The starting design is an antibody Fv set against a largely helical patch of a LuxR family regulatory protein from Bacteroidaceae. All structures and effects on binding described here come from a predictive model, and none from a laboratory measurement.

Target: MQSKDIPTKREQDVLQAVAKGLNTHEIAHLLGISENTVETFRKKLLSKFGAKNAIDLVVKAVSQGWVSVQ

Starting design: VH: QVQLQESGGDLVKPGGSLRLSCAASGFTLSGKPMNWVRQAPGKGLEWLSSIDAIIGLINYADSVKGRFTISRDNAKNSLYLQMNSLRAEDTAVYYCARESDDIDSLYALAYWGQGTLVTVSS VL: QSALTQPPSASGSPGQSVTISCTGTSSDVRRIPDVSWYQQHPGKAPKLMIYEESKRPSGVPDRFSGSKSGNTASLTVSGLQAEDEADYFCSSKADLMVIVFGGGTKLTVL

This is the structural model for those sequences.
Amino acid sequence: MQSKDIPTKREQDVLQAVAKGLNTHEIAHLLGISENTVETFRKKLLSKFGAKNAIDLVVKAVSQGWVSVQ
Amino acid sequence: QVQLQESGGDLVKPGGSLRLSCAASGFTLSGKPMNWVRQAPGKGLEWLSSIDAIIGLINYADSVKGRFTISRDNAKNSLYLQMNSLRAEDTAVYYCARESDDIDSLYALAYWGQGTLVTVSS
Amino acid sequence: QSALTQPPSASGSPGQSVTISCTGTSSDVRRIPDVSWYQQHPGKAPKLMIYEESKRPSGVPDRFSGSKSGNTASLTVSGLQAEDEADYFCSSKADLMVIVFGGGTKLTVL
């Protein structure tokens, strides 16, 4: 993974929240940011991981060690 | 100003139960994630649990999972830690803590109470 | 879960600089994210000194500085003073809303 493809700290929070099954409204509330900002982070994460959708994103994030399955 | 005060620490026998309280003032507990952290005498800090105010996301350290329960009572502006099946290694000062209002980080604990001592001994 | 390793002790003379390390146990792509440092005097609650690797909260003197390189974070205390004698703990994000602490370093001012 190139340094530019590394999720930012805030993107990592969003990624981990998505992996826990939180929806955009819940993530926005948890992190104290707008729903539009959450959707922007989700799009950036899809791009950085080369993922087609949220399920694909989570699978790739787990395989790369960004998310723990517990 | 933000203030946190723990209470409920006591001497208890192994296998016993104890409920700790953390009274918050200067902010509404329902708006902020809260944490419990403990420190055994002469030892380091151990994070125990966190709770989100609105969606109810709760986390526990493996060392206490299944034995301790974090909760809050918004009407009393108070955080609780119910501790069951207590063991000698649970002897510690217990702190409640939260992030700063000015620091946008869930992982930087700027506000701490003064702690309450729990002693688990025969 | 991940552990953070700190030296158990550090020391320096007044006016000198001391650096305390905090090393994660994994070399994965996450490394040790969201590193904070806490100062604790005997009988007192911890005080946040550094957050997000290198940022200082309001009221913390600039002689406390933090950095991170790879899987190791560092706290540097320059212009060492007697009141800096305390325990120092690092922490890192282990998961969403989950924190892990290092074992602590006792700083002695000689």

Residues are numbered sequentially along each chain; those marked VH or VL belong to the antibody. In CDR-H2, VH Asp52, Ile54 and Ile55 together cover the target's Leu22, Glu26, His29 and Leu30. In CDR-H3, VH Asp104 forms a salt bridge with Arg10, and VH Tyr107 hydrogen-bonds to Asp13.

VL Glu53, Lys93 and Asp95 pair with the target's Lys9, Asp13 and Lys20, respectively. VL Leu96 lies between the helix bearing Asp13 and Leu30, which VL Met97 also touches, while VL Val29 and Arg30 rest against Trp66. Each mutant is made from, and compared with, the best design so far, called the template.

We begin with VH Asp104 to Gly, which removes the carboxylate paired with Arg10. The mutant ranks about level with the template, which is retained. Gly104 makes no lasting contact, while the backbone of VL Leu96 gains a hydrogen bond to Gln16. The salt bridge seems dispensable, perhaps because exposed charges are nearly as well satisfied by water.

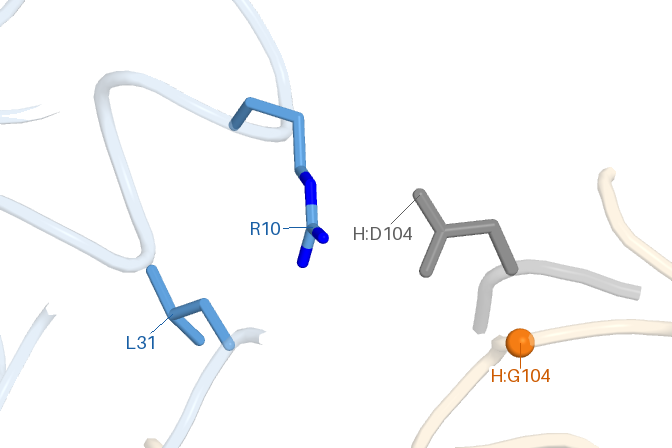
VH Asp104 to Gly beside target Arg10 and Leu31, with the old side chain gray, the new one orange and target residues blue. These views use one predicted model apiece and draw its polar contacts as dashes; the discussion ignores those that don't recur across predictions.

Next come VH Ile54 to Lys, VH Asp104 to Thr and VL Lys93 to Ser. The old residues touch His29, Arg10, and both Asp13 and Gln16, respectively. Predicted binding is essentially unchanged, and the template stays. Lys54 still leans on His29, Thr104 only brushes Arg10, and Ser93 loses its partners. The bond from VH Tyr107 to Asp13 also goes, but VH Asp52 gains one to His29. Gains may be masking losses here.

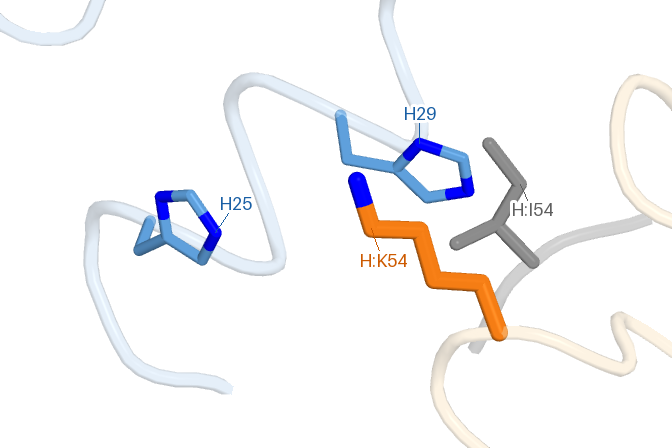
VH Ile54 to Lys, shown with target His25 and His29.

Now take VH Tyr107 to Gln, VL Val29 to Pro and VL Asp34 to Gln. The tyrosine bonds to Asp13, the valine touches Trp66, and the aspartate grazes Lys9. This mutant ranks lower and is dropped. The model cannot place it reliably, so there are no new contacts to read. Glutamine may fall short of Asp13, or proline may distort CDR-L1.

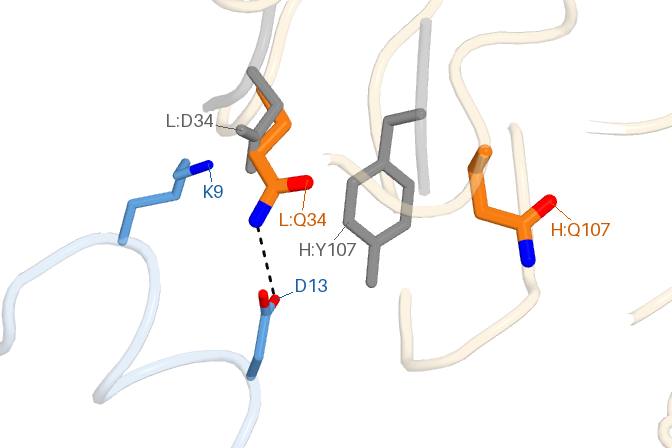
VL Asp34 to Gln and VH Tyr107 to Gln, with target Lys9 and Asp13.

Another mutant combines VH Ser30 to Ile, VH Asp104 to Gly and VL Pro33 to Ile. Ser30 has no regular partner, Asp104 pairs with Arg10, and Pro33 skims Gln12. The combination is predicted to improve binding and becomes the template. Ile33 settles against Lys9, Gly104 lies lightly by Arg10, and Ile30 stays clear of the target. VH Leu106 now meets Leu30, and VL Arg31 takes over Trp66 from VL Val29 and Arg30. Since Gly104 alone was neutral, the gain probably involves the other replacements, perhaps through nonpolar contact with the stem of Lys9.

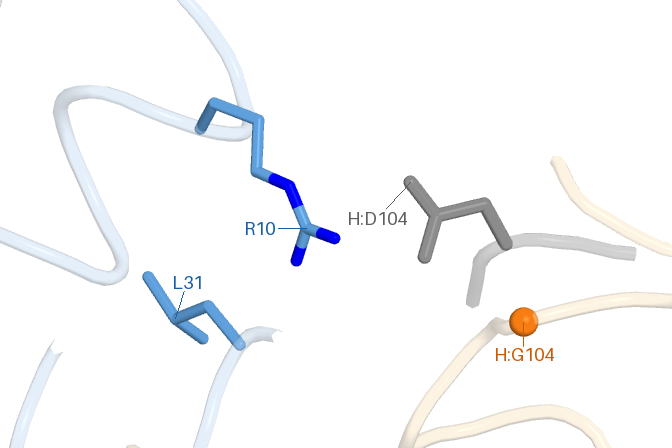
VH Asp104 to Gly, with target Arg10 and Leu31.

VL Lys93 to Ser is then tested by itself, removing the salt bridge to Asp13 and the hydrogen bond to Gln16. It is predicted to impair binding severely and is discarded. No trustworthy docking emerges. Serine is short and uncharged, so this template apparently depends on the lysine's reach and charge. The same replacement was tolerated earlier among different residues, which shows that its cost depends on context.

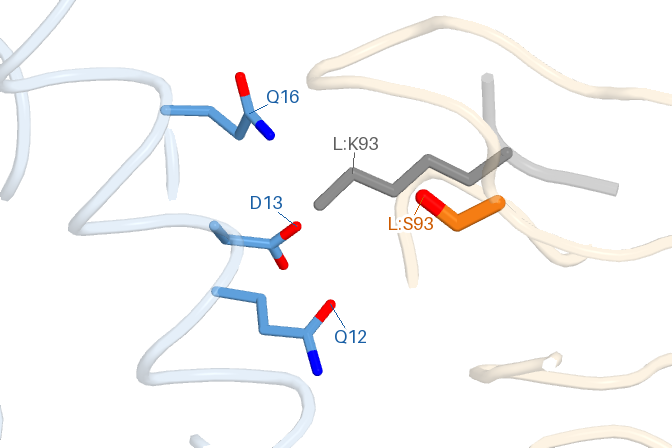
VL Lys93 to Ser, with target Gln12, Asp13 and Gln16.

VH Leu29 to Ile alters a CDR-H1 residue that makes no sustained contact with the target. The mutant ranks higher and is the new template. Ile29 does not engage the target either, so the contacts leave the gain unexplained; an effect on loop shape is one possibility.

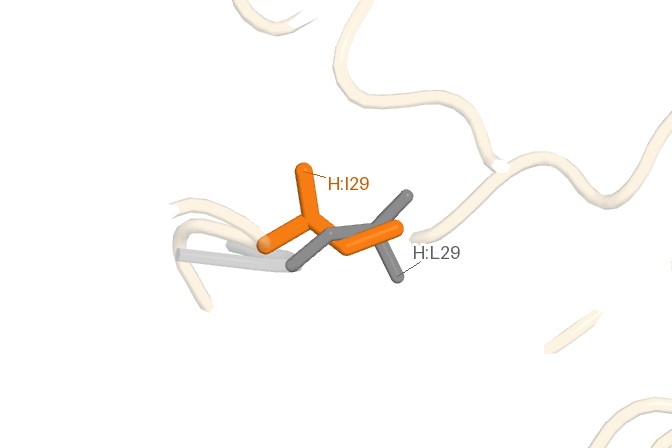
VH Leu29 to Ile, with no target residue near enough to draw.

Consider VH Gly31 to Ser, VH Ile54 to Lys and VH Glu99 to Ile together. Gly31 grazes His29, Ile54 rests on it, and Glu99 has no stable partner on the target. Binding is predicted to improve, and all three are carried forward. The new residues keep much the same contacts, with lysine's methylene chain presumably standing in for isoleucine. VH Leu106 additionally reaches Leu31, which may help, though no single replacement can be credited.

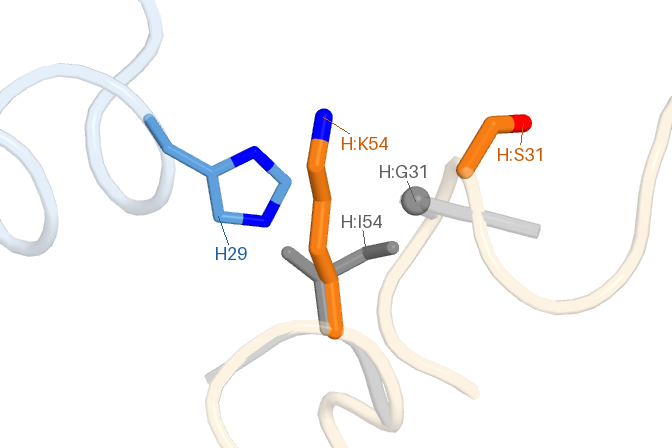
VH Ile54 to Lys and VH Gly31 to Ser, with target His29.

The following mutant carries VH Tyr107 to Asn, VL Asp34 to Ser and VL Leu96 to Phe. Tyr107 bonds to and lies against Asp13, Asp34 touches Lys9 close to the like-charged Asp13, and Leu96 contacts Asp13, Gln16, Ala17, Lys20 and Leu30. It ranks far lower and is set aside. Asn107 disengages, Ser34 scarcely reaches Lys9, and Phe96 trades Asp13 for Leu22. New contacts elsewhere, including a hydrogen bond from VH Asn59 to Lys20, do not compensate. The likely cost is a loosened hold around Asp13.

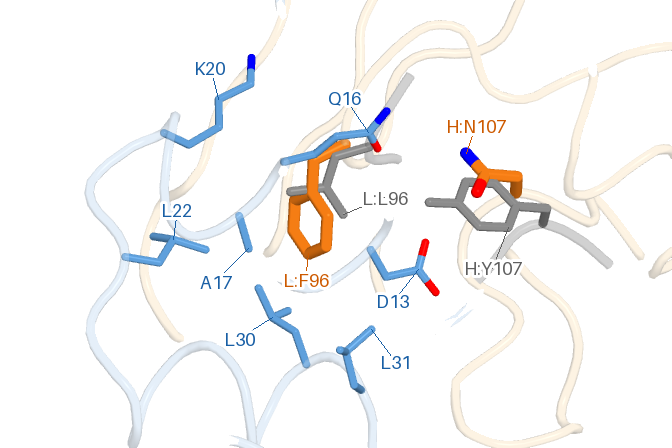
VL Leu96 to Phe and VH Tyr107 to Asn, with target residues including Asp13, Gln16, Lys20, Leu22 and Leu30.

We turn to VH Ile103 to Thr, VL Ile33 to Leu and VL Lys93 to His. Ile103 skims Leu31 and Gly32, Ile33 sits against Lys9, and Lys93 holds Asp13 and Gln16. The set is predicted to impair binding greatly, so the template stands. The model finds no dependable arrangement. Histidine, shorter than lysine and mostly neutral, is the natural suspect given the lone Ser93 result, but its companions may contribute.

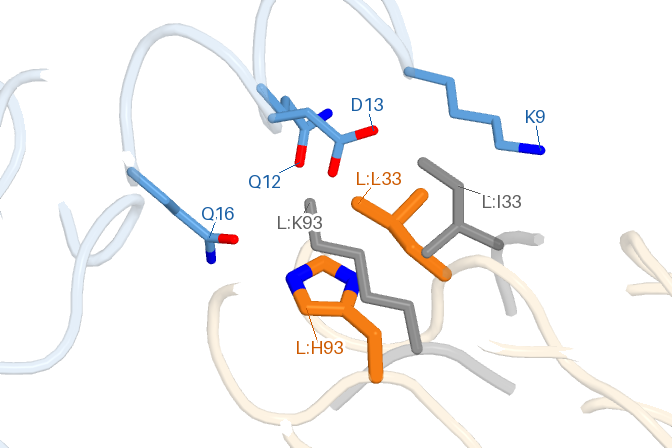
VL Lys93 to His and VL Ile33 to Leu, with target Lys9, Gln12, Asp13 and Gln16.

VH Leu57 to Ile is tried with VL Asp28 to Asn and VL Glu52 to Phe. Leu57 lies against Lys20, while Asp28 and Glu52 lightly touch Gly65 and Lys9, respectively. The mutant ranks much lower and is not kept. Ile57 shifts to Leu22, which VH Ile55 releases; Asn28 loses contact, and Phe52 stays marginal. Disturbed CDR-H2 packing could be responsible, as could losing an acid near the basic Lys9 and Arg10.

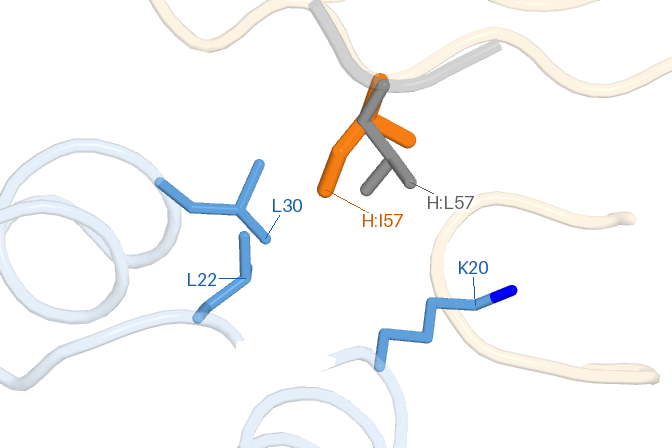
VH Leu57 to Ile, with target Lys20, Leu22 and Leu30.

VL Ile33 to Met changes a side chain resting on Lys9. The ranking hardly moves, and isoleucine stays. Methionine touches Gln12 as well as Lys9, and a backbone hydrogen bond appears between VH Gly104 and Leu31. Either nonpolar side chain seems adequate here, and added contacts need not raise the rank.

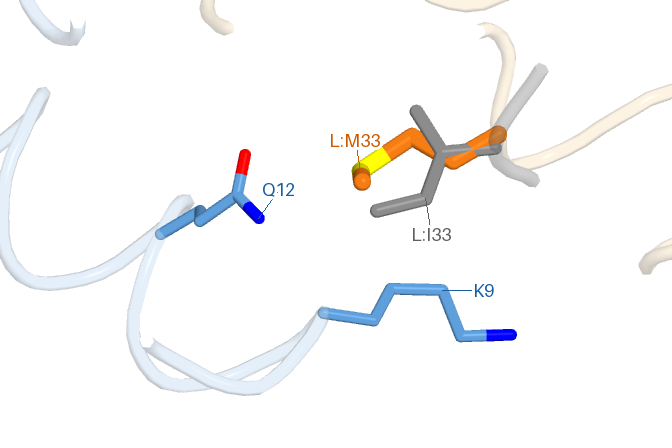
VL Ile33 to Met, with target Lys9 and Gln12.

VH Met34 to Ile concerns a CDR-H1 residue with no persistent target contact. This replacement is predicted to improve binding and joins the template. Ile34 also stays off the target, but VH Asp52 now presses against His29, VH Gly104 bonds backbone to backbone with Leu31, and VL Arg30 bonds to the backbone of Gln64. VH Ile55 lets go of Leu30. Position 34 usually points into the domain, so the effect is probably an indirect repositioning of loops.

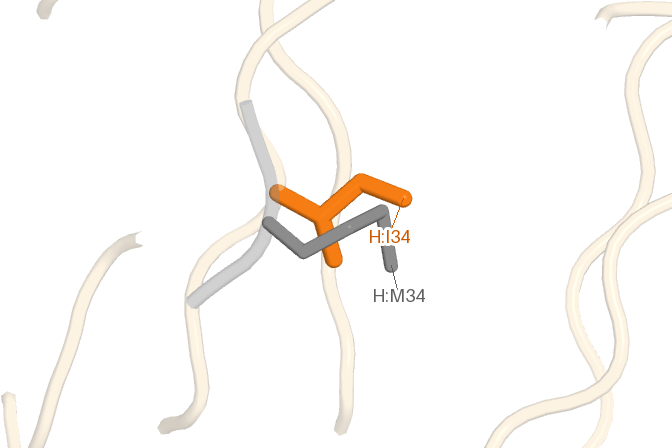
VH Met34 to Ile, with no target residue within drawing range.

With VH Thr28 to Ser, a residue lacking any regular target contact loses a methyl group. Mutant and template rank about equally, so threonine remains. Serine finds no partner either, consistent with a position outside the interface.

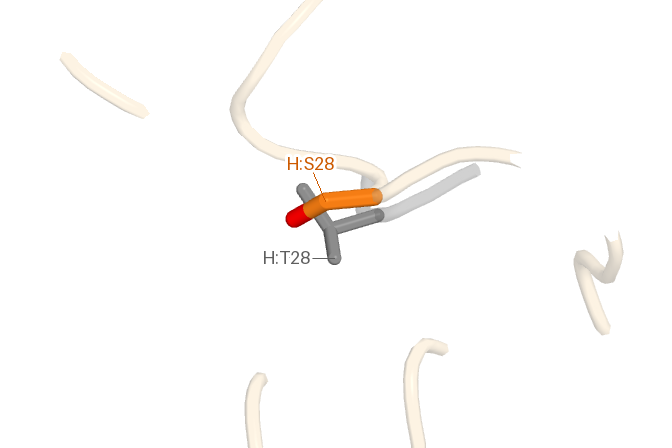
VH Thr28 to Ser, with no target residue close enough to show.

Now combine VH Ile30 to Ser, VH Lys54 to Arg and VH Gly104 to Thr. Ile30 brushes His29, Lys54 leans on it, and the Gly104 backbone hydrogen-bonds to Arg10 and Leu31. The mutant ranks lower and is rejected. Arg54 keeps His29, Ser30 loses it, and Thr104 retains only a faint touch on Arg10. The salt bridges that VL Asp34 and Glu52 make with Arg10 in the template disappear. VH Asp52 also stops pressing on His29, although VH Ile55 regains Leu30. Threonine was tolerated in an earlier combination, but here it may hinder the close backbone approach that glycine allows.

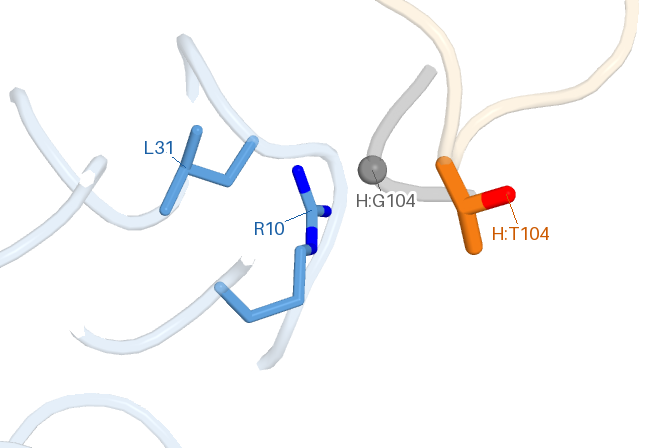
VH Gly104 to Thr, with target Arg10 and Leu31.

VH Ser31 to Leu enlarges a residue that just reaches His29. Predicted binding stays about the same, and serine is kept. Leucine makes equally slight contact, suggesting that the extra bulk finds nothing to fill.

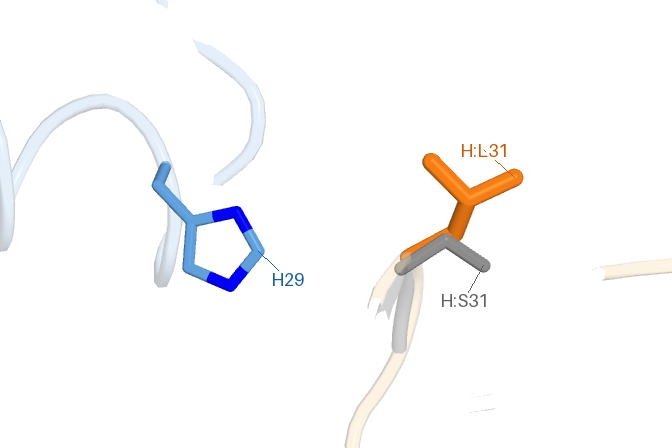
VH Ser31 to Leu, with target His29.

The best design overall is the template established by VH Met34 to Ile. It ranks far higher than the start, and its interface is modelled with confidence. It carries VH Ile29, Ile30, Ser31, Ile34, Lys54, Ile99 and Gly104, together with VL Ile33.

Final design: VH: QVQLQESGGDLVKPGGSLRLSCAASGFTIISKPINWVRQAPGKGLEWLSSIDAKIGLINYADSVKGRFTISRDNAKNSLYLQMNSLRAEDTAVYYCARISDDIGSLYALAYWGQGTLVTVSS VL: QSALTQPPSASGSPGQSVTISCTGTSSDVRRIIDVSWYQQHPGKAPKLMIYEESKRPSGVPDRFSGSKSGNTASLTVSGLQAEDEADYFCSSKADLMVIVFGGGTKLTVL

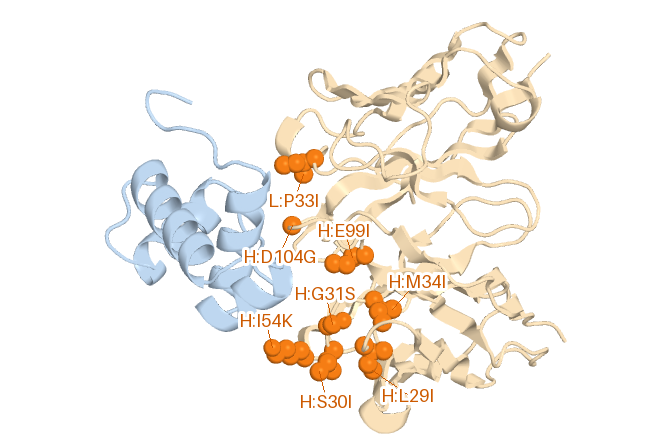
The final complex, with the target pale blue, the antibody pale orange and side chains that differ from the start as orange spheres.

Against this target, the predictions favor a long, positively charged side chain at VL 93 for Asp13 and Gln16. They also favor keeping VH Tyr107 and VL Leu96 around Asp13, though these were only changed in combinations. The target's Lys9 and Arg10 are met by acids at VL 34, 52 and 53, with isoleucine or methionine at VL 33. Glycine at VH 104 lets the backbone bond to Arg10 and Leu31.

The target's Leu22, Leu30 and Leu31 take aliphatic partners, supplied by VH Ile55 and Leu106 and VL Leu96 and Met97. VH Asp52 and Lys54 hold His29, and VL Arg30 covers Trp66. Behind the interface, the model prefers isoleucine at VH 29 and 34. It disfavors combinations that loosen the hold on Asp13, dismantle the bonds around Arg10, or disturb CDR-H2 packing while removing acids from VL.